# Designing a minibinder against 5-formyltetrahydrofolate cyclo-ligase

How can a small helical protein grip a surface where positive and negative side chains, exposed loop backbone and nonpolar patches lie close together? Every polar group it covers gives up water and needs a partner in return. This is the problem posed by a site on 5-formyltetrahydrofolate cyclo-ligase from Pseudogracilibacillus auburnensis. All structures and verdicts here come from computation, not measurement.

Target sequence: MVNKADLREKMITQLKQLDPEVKNAVELRFFAHLISSSLWKNATVIGTTISQKMEWDTKRLIRQAWKEGKTIVIPKCNNKKKLLTFYKITSEKDLSIGYANIKEPRVDVTEKVDKESIDLLLVPGIVFDAYGFRIGFGGGYYDRFLRTFQQPTISLVSKMQLMDQIPTEEYDIPVQFIITEDGCKEVDNRTS

Starting 64-residue binder: MDEEDFEMFEELLKNLQEARSNAEKAIESGASSYTRHKRFRGLRGAQHDLEEFLEEMAEKARRQ

Modelled complex:
Amino acid sequence: MVNKADLREKMITQLKQLDPEVKNAVELRFFAHLISSSLWKNATVIGTTISQKMEWDTKRLIRQAWKEGKTIVIPKCNNKKKLLTFYKITSEKDLSIGYANIKEPRVDVTEKVDKESIDLLLVPGIVFDAYGFRIGFGGGYYDRFLRTFQQPTISLVSKMQLMDQIPTEEYDIPVQFIITEDGCKEVDNRTS
Amino acid sequence: MDEEDFEMFEELLKNLQEARSNAEKAIESGASSYTRHKRFRGLRGAQHDLEEFLEEMAEKARRQ
């Protein structure tokens, strides 16, 4: 079985090489599928990330959420405790450059939001399988956060990122829903 | 163990207690297969996190 690091490296390379026009077309499909879903329609507080270069752009969905009067919360990593804490943002001025050159909430001017208040969580990842397991960027921050998170989780996953099955540990937490170019679907159950 | 270590221990223990409660509630309520499976993995993860922390504390003590 190919190890997680090899799968991650190969997929990052492919994502970085994606034609910008193809990437934008995929992102528009994700956006359309997301905002038309019942998960989006029923959510008032949405947790998501601020995307980086090869990641799927989240700015369009964030702006749409604000237009609809929804609340967007963005995570900040606590490296020392290896925890994710989410903060409400109302504009890009609420962000700063933080750990690993990643945009994060300015904690001095933003409101912390409890995980129980997040109605829908977009979970980032690099490689996924049909069961909702993922290989992330490392560190395990989302897996730790998800151990007690009880609301719906969803990931934006191009078919190029989707494998039949990936290596997993017994304590990895699968996302519940995946949006691909073709639509939104609930993941299959895996009993092992 | 310093003050930060105690704070981390308390947080991990709280997470374990919460993960256990969530798993028990899923069984009692007849939650979906997805929910029961996810919460069981959450409980295993919280147990793993605490075990890892305790191993780190034991290693730290040996270096004193």

Each design is made from, and compared with, the parent: the best binder predicted so far. Mutations always refer to the binder.

1. In the binder's second helix, Tyr34 hydrogen-bonds to the backbone of target Pro174 and Gln176 and rests against Val175, Gln176 and Val187. Binder Arg41 lies against target Phe133 and Glu170 and hydrogen-bonds to the backbone of Glu169, Glu170 and Asp172. For binding, is Tyr34Gln/Arg41Tyr an upgrade or a downgrade? Prediction: A downgrade, so the parent stays. The binder cannot be placed reliably, leaving its new contacts unknown. Either mutation could disrupt backbone hydrogen bonds, and their effects cannot be separated here.

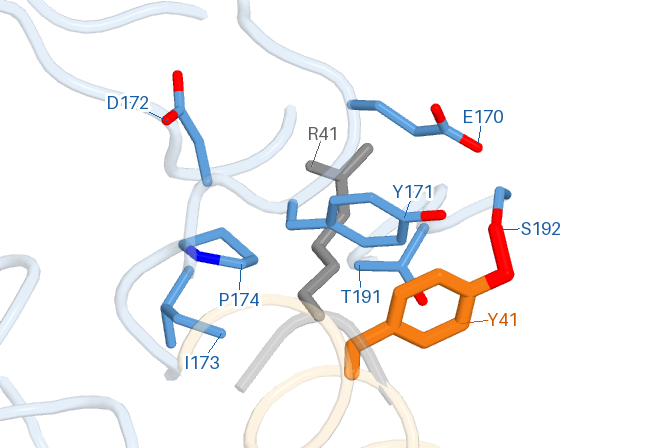
Arg41Tyr, with the old side chain in gray, the new one in orange and target residues, including Glu170, Tyr171 and Asp172, in blue. Only one of the repeated predictions is pictured each time, with dashes for its possible hydrogen bonds; only those that persist from model to model count as bonds in the text.

2. Binder Arg41 bonds to the backbone of the target's acidic loop, while His48, farther along the same helix, leans on target Tyr171. Is Arg41Glu/His48Phe worth pursuing? Prediction: No, it is expected to bind far worse, and it is dropped. No dependable arrangement emerges. Glutamate cannot donate arginine's hydrogen bonds and is probably repelled by the loop, although His48Phe may also contribute.

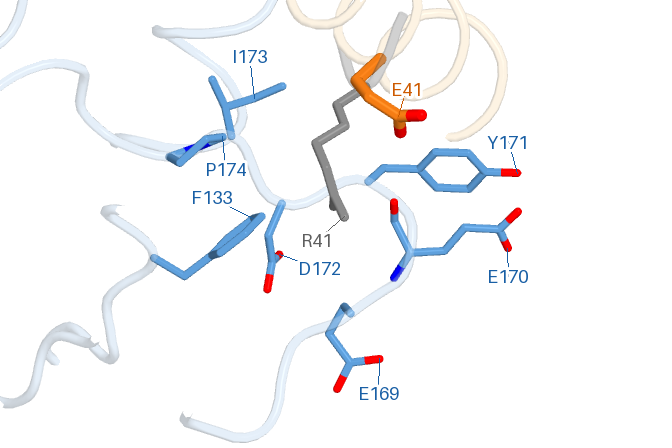
Arg41Glu beside target Phe133 and Glu169 through Pro174.

3. Binder Ser33, at the start of the second helix, only grazes target Asn189. Does Ser33Pro damage the interface? Prediction: No, binding likely holds, but with no gain the parent stays. Proline makes the same glancing contact. It is often tolerated in a helix's first turn, which may explain the neutral result.

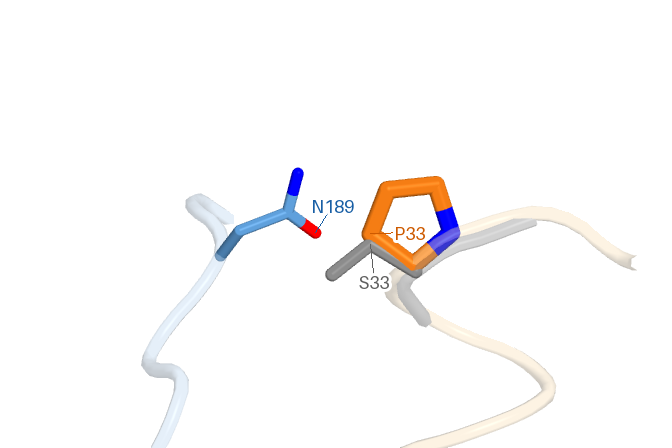
Ser33Pro beside target Asn189.

4. Binder Glu4, early in the first helix, makes faint contact with target Lys80. Is Glu4Asp an upgrade or a downgrade? Prediction: Neither; it is a sideways move and is not kept. Aspartate forms a salt bridge with that lysine, but an ion pair at the edge of an interface may gain little over contact with water.

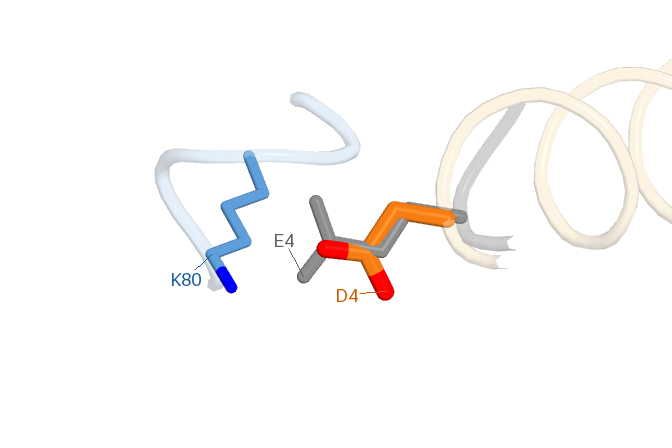
Glu4Asp beside target Lys80.

5. Binder Arg41 touches target Phe133 and reaches the backbone of Glu169, Glu170 and Asp172. Is Arg41Asn worth pursuing? Prediction: No, modelled binding is worse, so arginine stays. The variant's position on the target is uncertain. This lone mutation shows that the arginine matters in the predictions: asparagine also donates hydrogen bonds, but probably lacks the reach and positive charge that suit this loop.

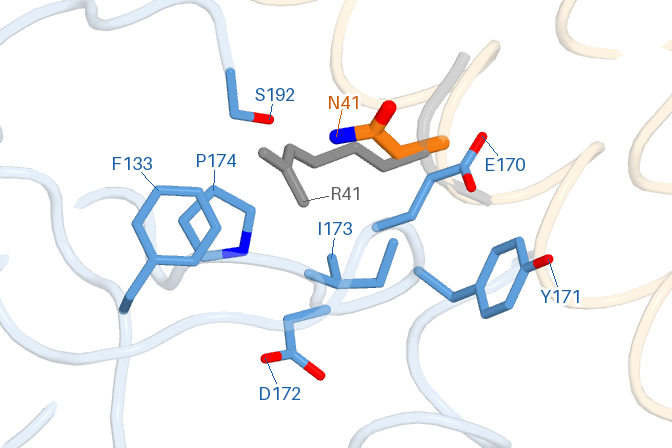
Arg41Asn with target Phe133, Glu170 through Pro174, and Ser192.

6. Binder Arg41 engages the acidic loop, and Asp49, also in the second helix, forms salt bridges with target Arg144 and Arg147. Does Arg41Glu/Asp49Glu damage the interface? Prediction: Yes, binding likely suffers greatly, and the parent stays. There is no trustworthy model of the new contacts. Charge reversal at position 41 is the likelier cause, since Asp49Glu preserves charge, but the latter's extra length is not tested alone.

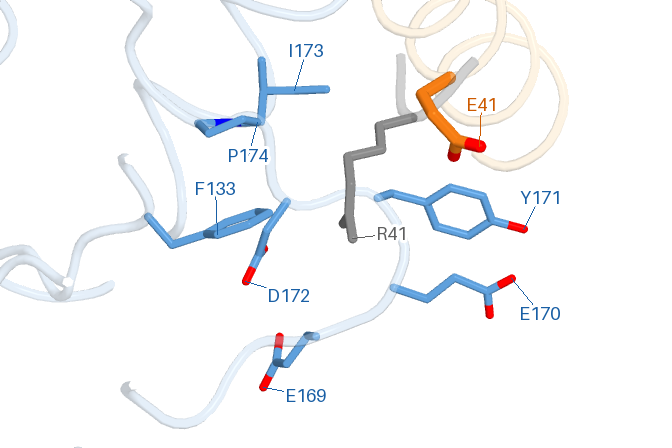
Arg41Glu with target residues including Phe133, Glu169, Glu170 and Asp172.

7. Binder Gly45, in the second helix, hydrogen-bonds through its backbone to target Arg147. Is Gly45Ser an upgrade or a downgrade? Prediction: A large downgrade, so glycine stays. The binder finds no convincing placement. The helix may pass so close to the target here that even serine's small side chain does not fit.

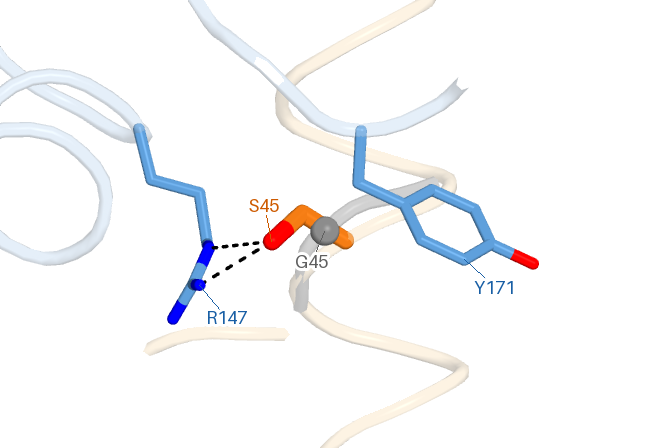
Gly45Ser beside target Arg147 and Tyr171.

8. In the binder's first helix, Glu7 forms a salt bridge with target Lys81, and Asn15 brushes target Thr148. Is Glu7Trp/Asn15Glu worth pursuing? Prediction: Yes, it is expected to bind better and becomes the parent. Trp7 rests on target Lys81 and Leu83, while Glu15 pairs with target Arg144 and Arg147. Among other shifts, binder Asp49 loses its bridge to target Arg144. Added nonpolar contact and charge pairing could both help, and neither mutation can take sole credit.

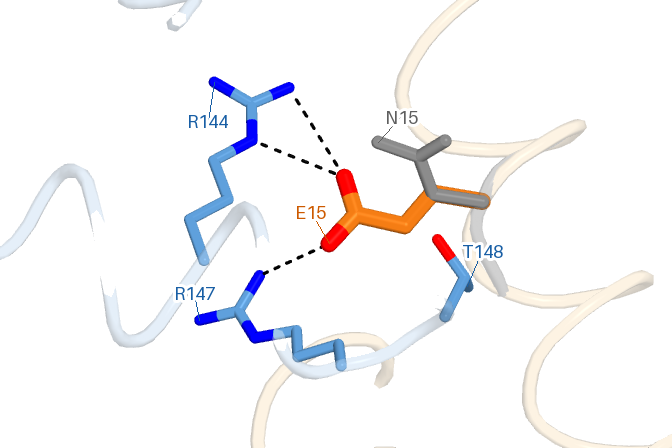
Asn15Glu with target Arg144, Arg147 and Thr148.

9. In this parent, binder Arg41 still meets target Phe133 and the acidic loop's backbone, while Gly45 lightly contacts target Arg147 and Tyr171. Does Arg41Met/Gly45Arg damage the interface? Prediction: Yes, binding likely suffers severely, and both mutations are dropped. The complex cannot be modelled with confidence. Methionine lacks arginine's hydrogen-bond donors, and a bulky positive residue at position 45 plausibly crowds and repels target Arg147.

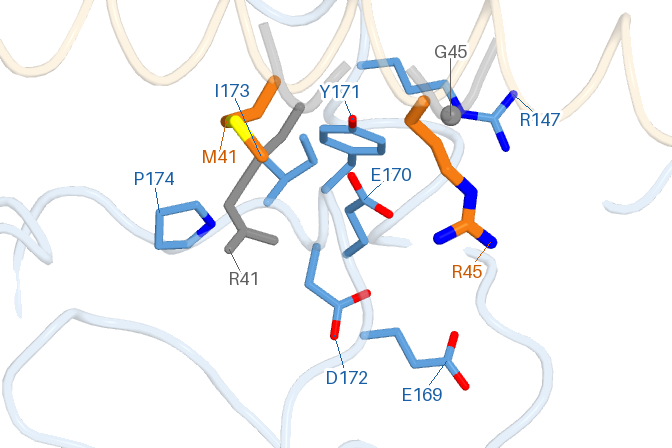
Arg41Met/Gly45Arg with target Arg147 and Glu169 through Pro174.

10. Binder Asn22, in the first helix, sits against target Gln150. Is Asn22Leu an upgrade or a downgrade? Prediction: An upgrade, and the new parent. Leucine contacts both Thr148 and Gln150 of the target. Binder Arg39 trades its hydrogen bond to target Gln150 for bonds to the backbone of Arg147 and Phe149, while binder Trp7 leaves target Leu83. Leucine probably helps by covering the carbon-rich parts of these polar neighbors, and it also favors a helix more than asparagine does.

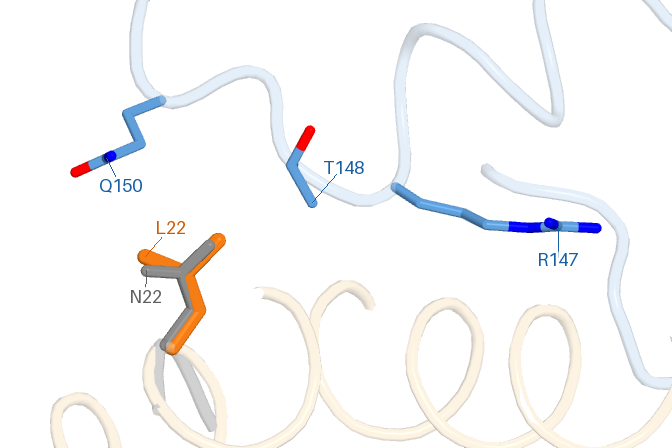
Asn22Leu with target Arg147, Thr148 and Gln150.

11. Binder Ser32, in the loop between the helices, has no lasting target contact. Binder Tyr34 covers target Pro174, Val175, Gln176 and Val187 and bonds to backbone there, while Arg39 bonds to the backbone of target Arg147 and Phe149. Is Ser32Pro/Tyr34Phe/Arg39Tyr worth pursuing? Prediction: Yes, computed binding improves, and all three are carried forward. Pro32 still has no steady contact, Phe34 keeps the packing without the hydrogen bonds, and Tyr39 only skims the target. These contacts do not explain the gain, though proline may stiffen the loop.

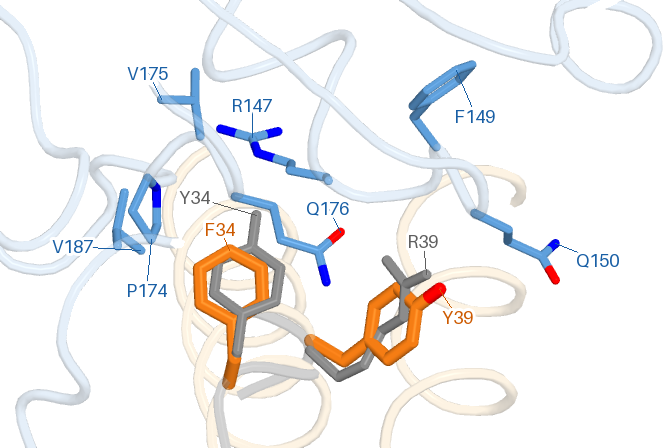
Tyr34Phe/Arg39Tyr with target Arg147, Phe149, Gln150, Pro174 through Gln176, and Val187.

12. In the binder's first helix, Met8 just reaches target Lys80, and Glu11 has no consistent partner. Does Met8Tyr/Glu11Leu damage the interface? Prediction: No, it likely benefits binding, and this design becomes the parent. Tyr8 lies against target Lys81 and Arg144 and hydrogen-bonds to the latter, while Leu11 meets target Leu83. Together they appear to widen the interface, matching a ring to long basic side chains and one leucine to another.

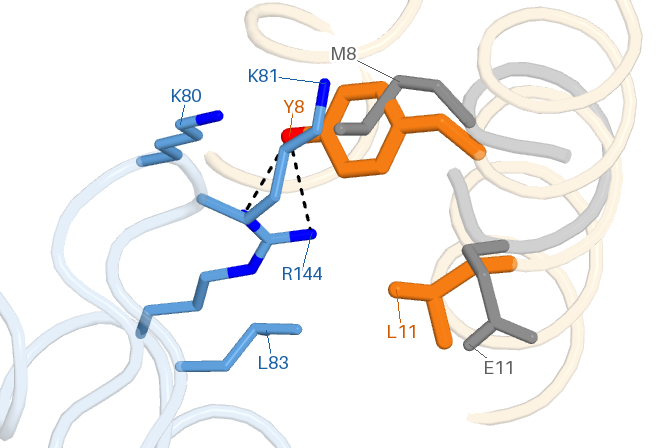
Met8Tyr/Glu11Leu with target Lys80, Lys81, Leu83 and Arg144.

13. In the binder's second helix, His37 touches target Ser192 and His48 rests on target Tyr171. Is His37Asp/His48Lys an upgrade or a downgrade? Prediction: Neither; after this sideways move the parent stays. Asp37 makes no steady contact, while Lys48 still lies against the tyrosine. Binder Asp49 regains its bridge to target Arg144, and binder Arg44 loses contact with target Tyr171. The changes may be minor, or they may cancel.

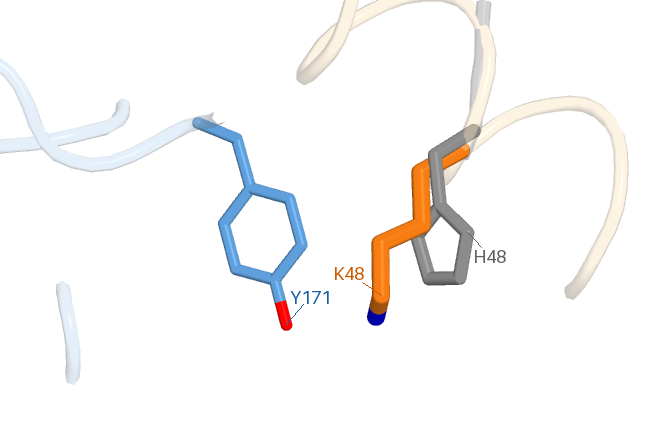
His48Lys beside target Tyr171.

14. Binder Glu15 now pairs with target Arg144. Binder Arg41 holds target Phe133 and the acidic loop's backbone, though it lies near the like charge of target Arg190. Is Glu15Lys/Arg41Gly worth pursuing? Prediction: No, it is expected to bind far worse and is discarded. Lys15 sits near positive target Arg147, and Gly41 scarcely reaches target Tyr171 and Ile173. Binder Tyr8 also loses its hold on target Arg144. Repulsion and lost backbone bonds probably outweigh the new contacts around target Lys81 and Leu83.

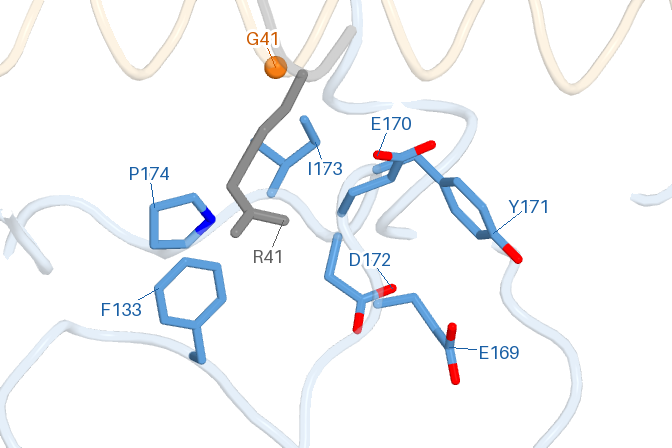
Arg41Gly with target Phe133 and Glu169 through Pro174.

15. Binder Arg44, in the second helix, lies against target Glu170 and Tyr171 and forms a salt bridge with the glutamate. Binder Asp49 pairs with target Arg147. Does Arg44Tyr/Asp49Tyr damage the interface? Prediction: Yes, binding likely suffers greatly, so the parent stays. Tyr44 still contacts target Glu170 and Tyr171, and Tyr49 lies on target Arg144 and Arg147, but both salt bridges are gone. Aromatic packing apparently cannot replace charge pairing at one or both positions.

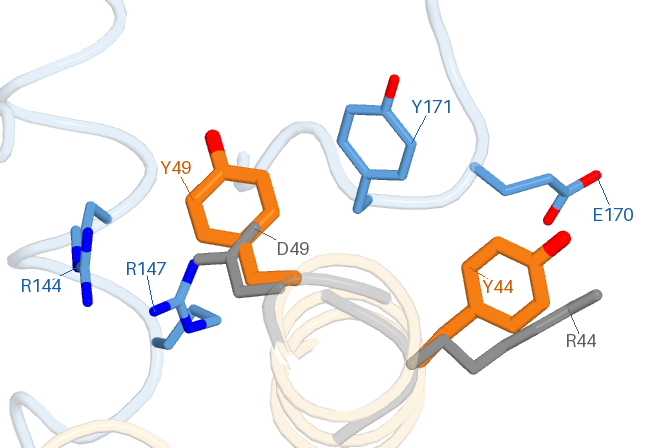
Arg44Tyr/Asp49Tyr with target Arg144, Arg147, Glu170 and Tyr171.

The best overall is design 12, which carries Glu7Trp/Met8Tyr/Glu11Leu/Asn15Glu/Asn22Leu/Ser32Pro/Tyr34Phe/Arg39Tyr. It is predicted to bind far better than the start, and its interface is modelled with confidence.

Final sequence: MDEEDFWYFELLLKELQEARSLAEKAIESGAPSFTRHKYFRGLRGAQHDLEEFLEEMAEKARRQ

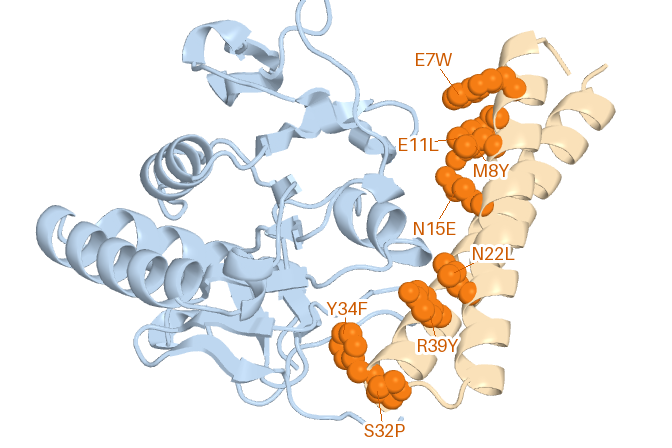
The whole final complex, with the target in pale blue, the binder in pale orange and side chains that differ from the start as orange spheres.

What does this target want from a binder? The predictions favor a second helix with arginine at 41, bonding to the acidic loop's backbone, and glycine at 45, probably allowing a close approach. Single mutations support both. They also favor keeping the charges of binder Arg44 and Asp49, tested as a pair, opposite target Glu170 and Arg147. An aromatic ring at binder position 34 covers the patch around target Val175 and seems not to need a hydroxyl.

On the first helix, the predictions favor leucine at 22 and, as pairs, tryptophan at 7 with glutamate at 15, and tyrosine at 8 with leucine at 11. The mutations tried at binder positions 4, 33, 37 and 48 bring no predicted gain. The changes to avoid are replacing Arg41, adding a side chain at 45, exchanging both salt bridges at 44 and 49 for rings and, less certainly, placing a positive charge at 15 beside the target's arginines.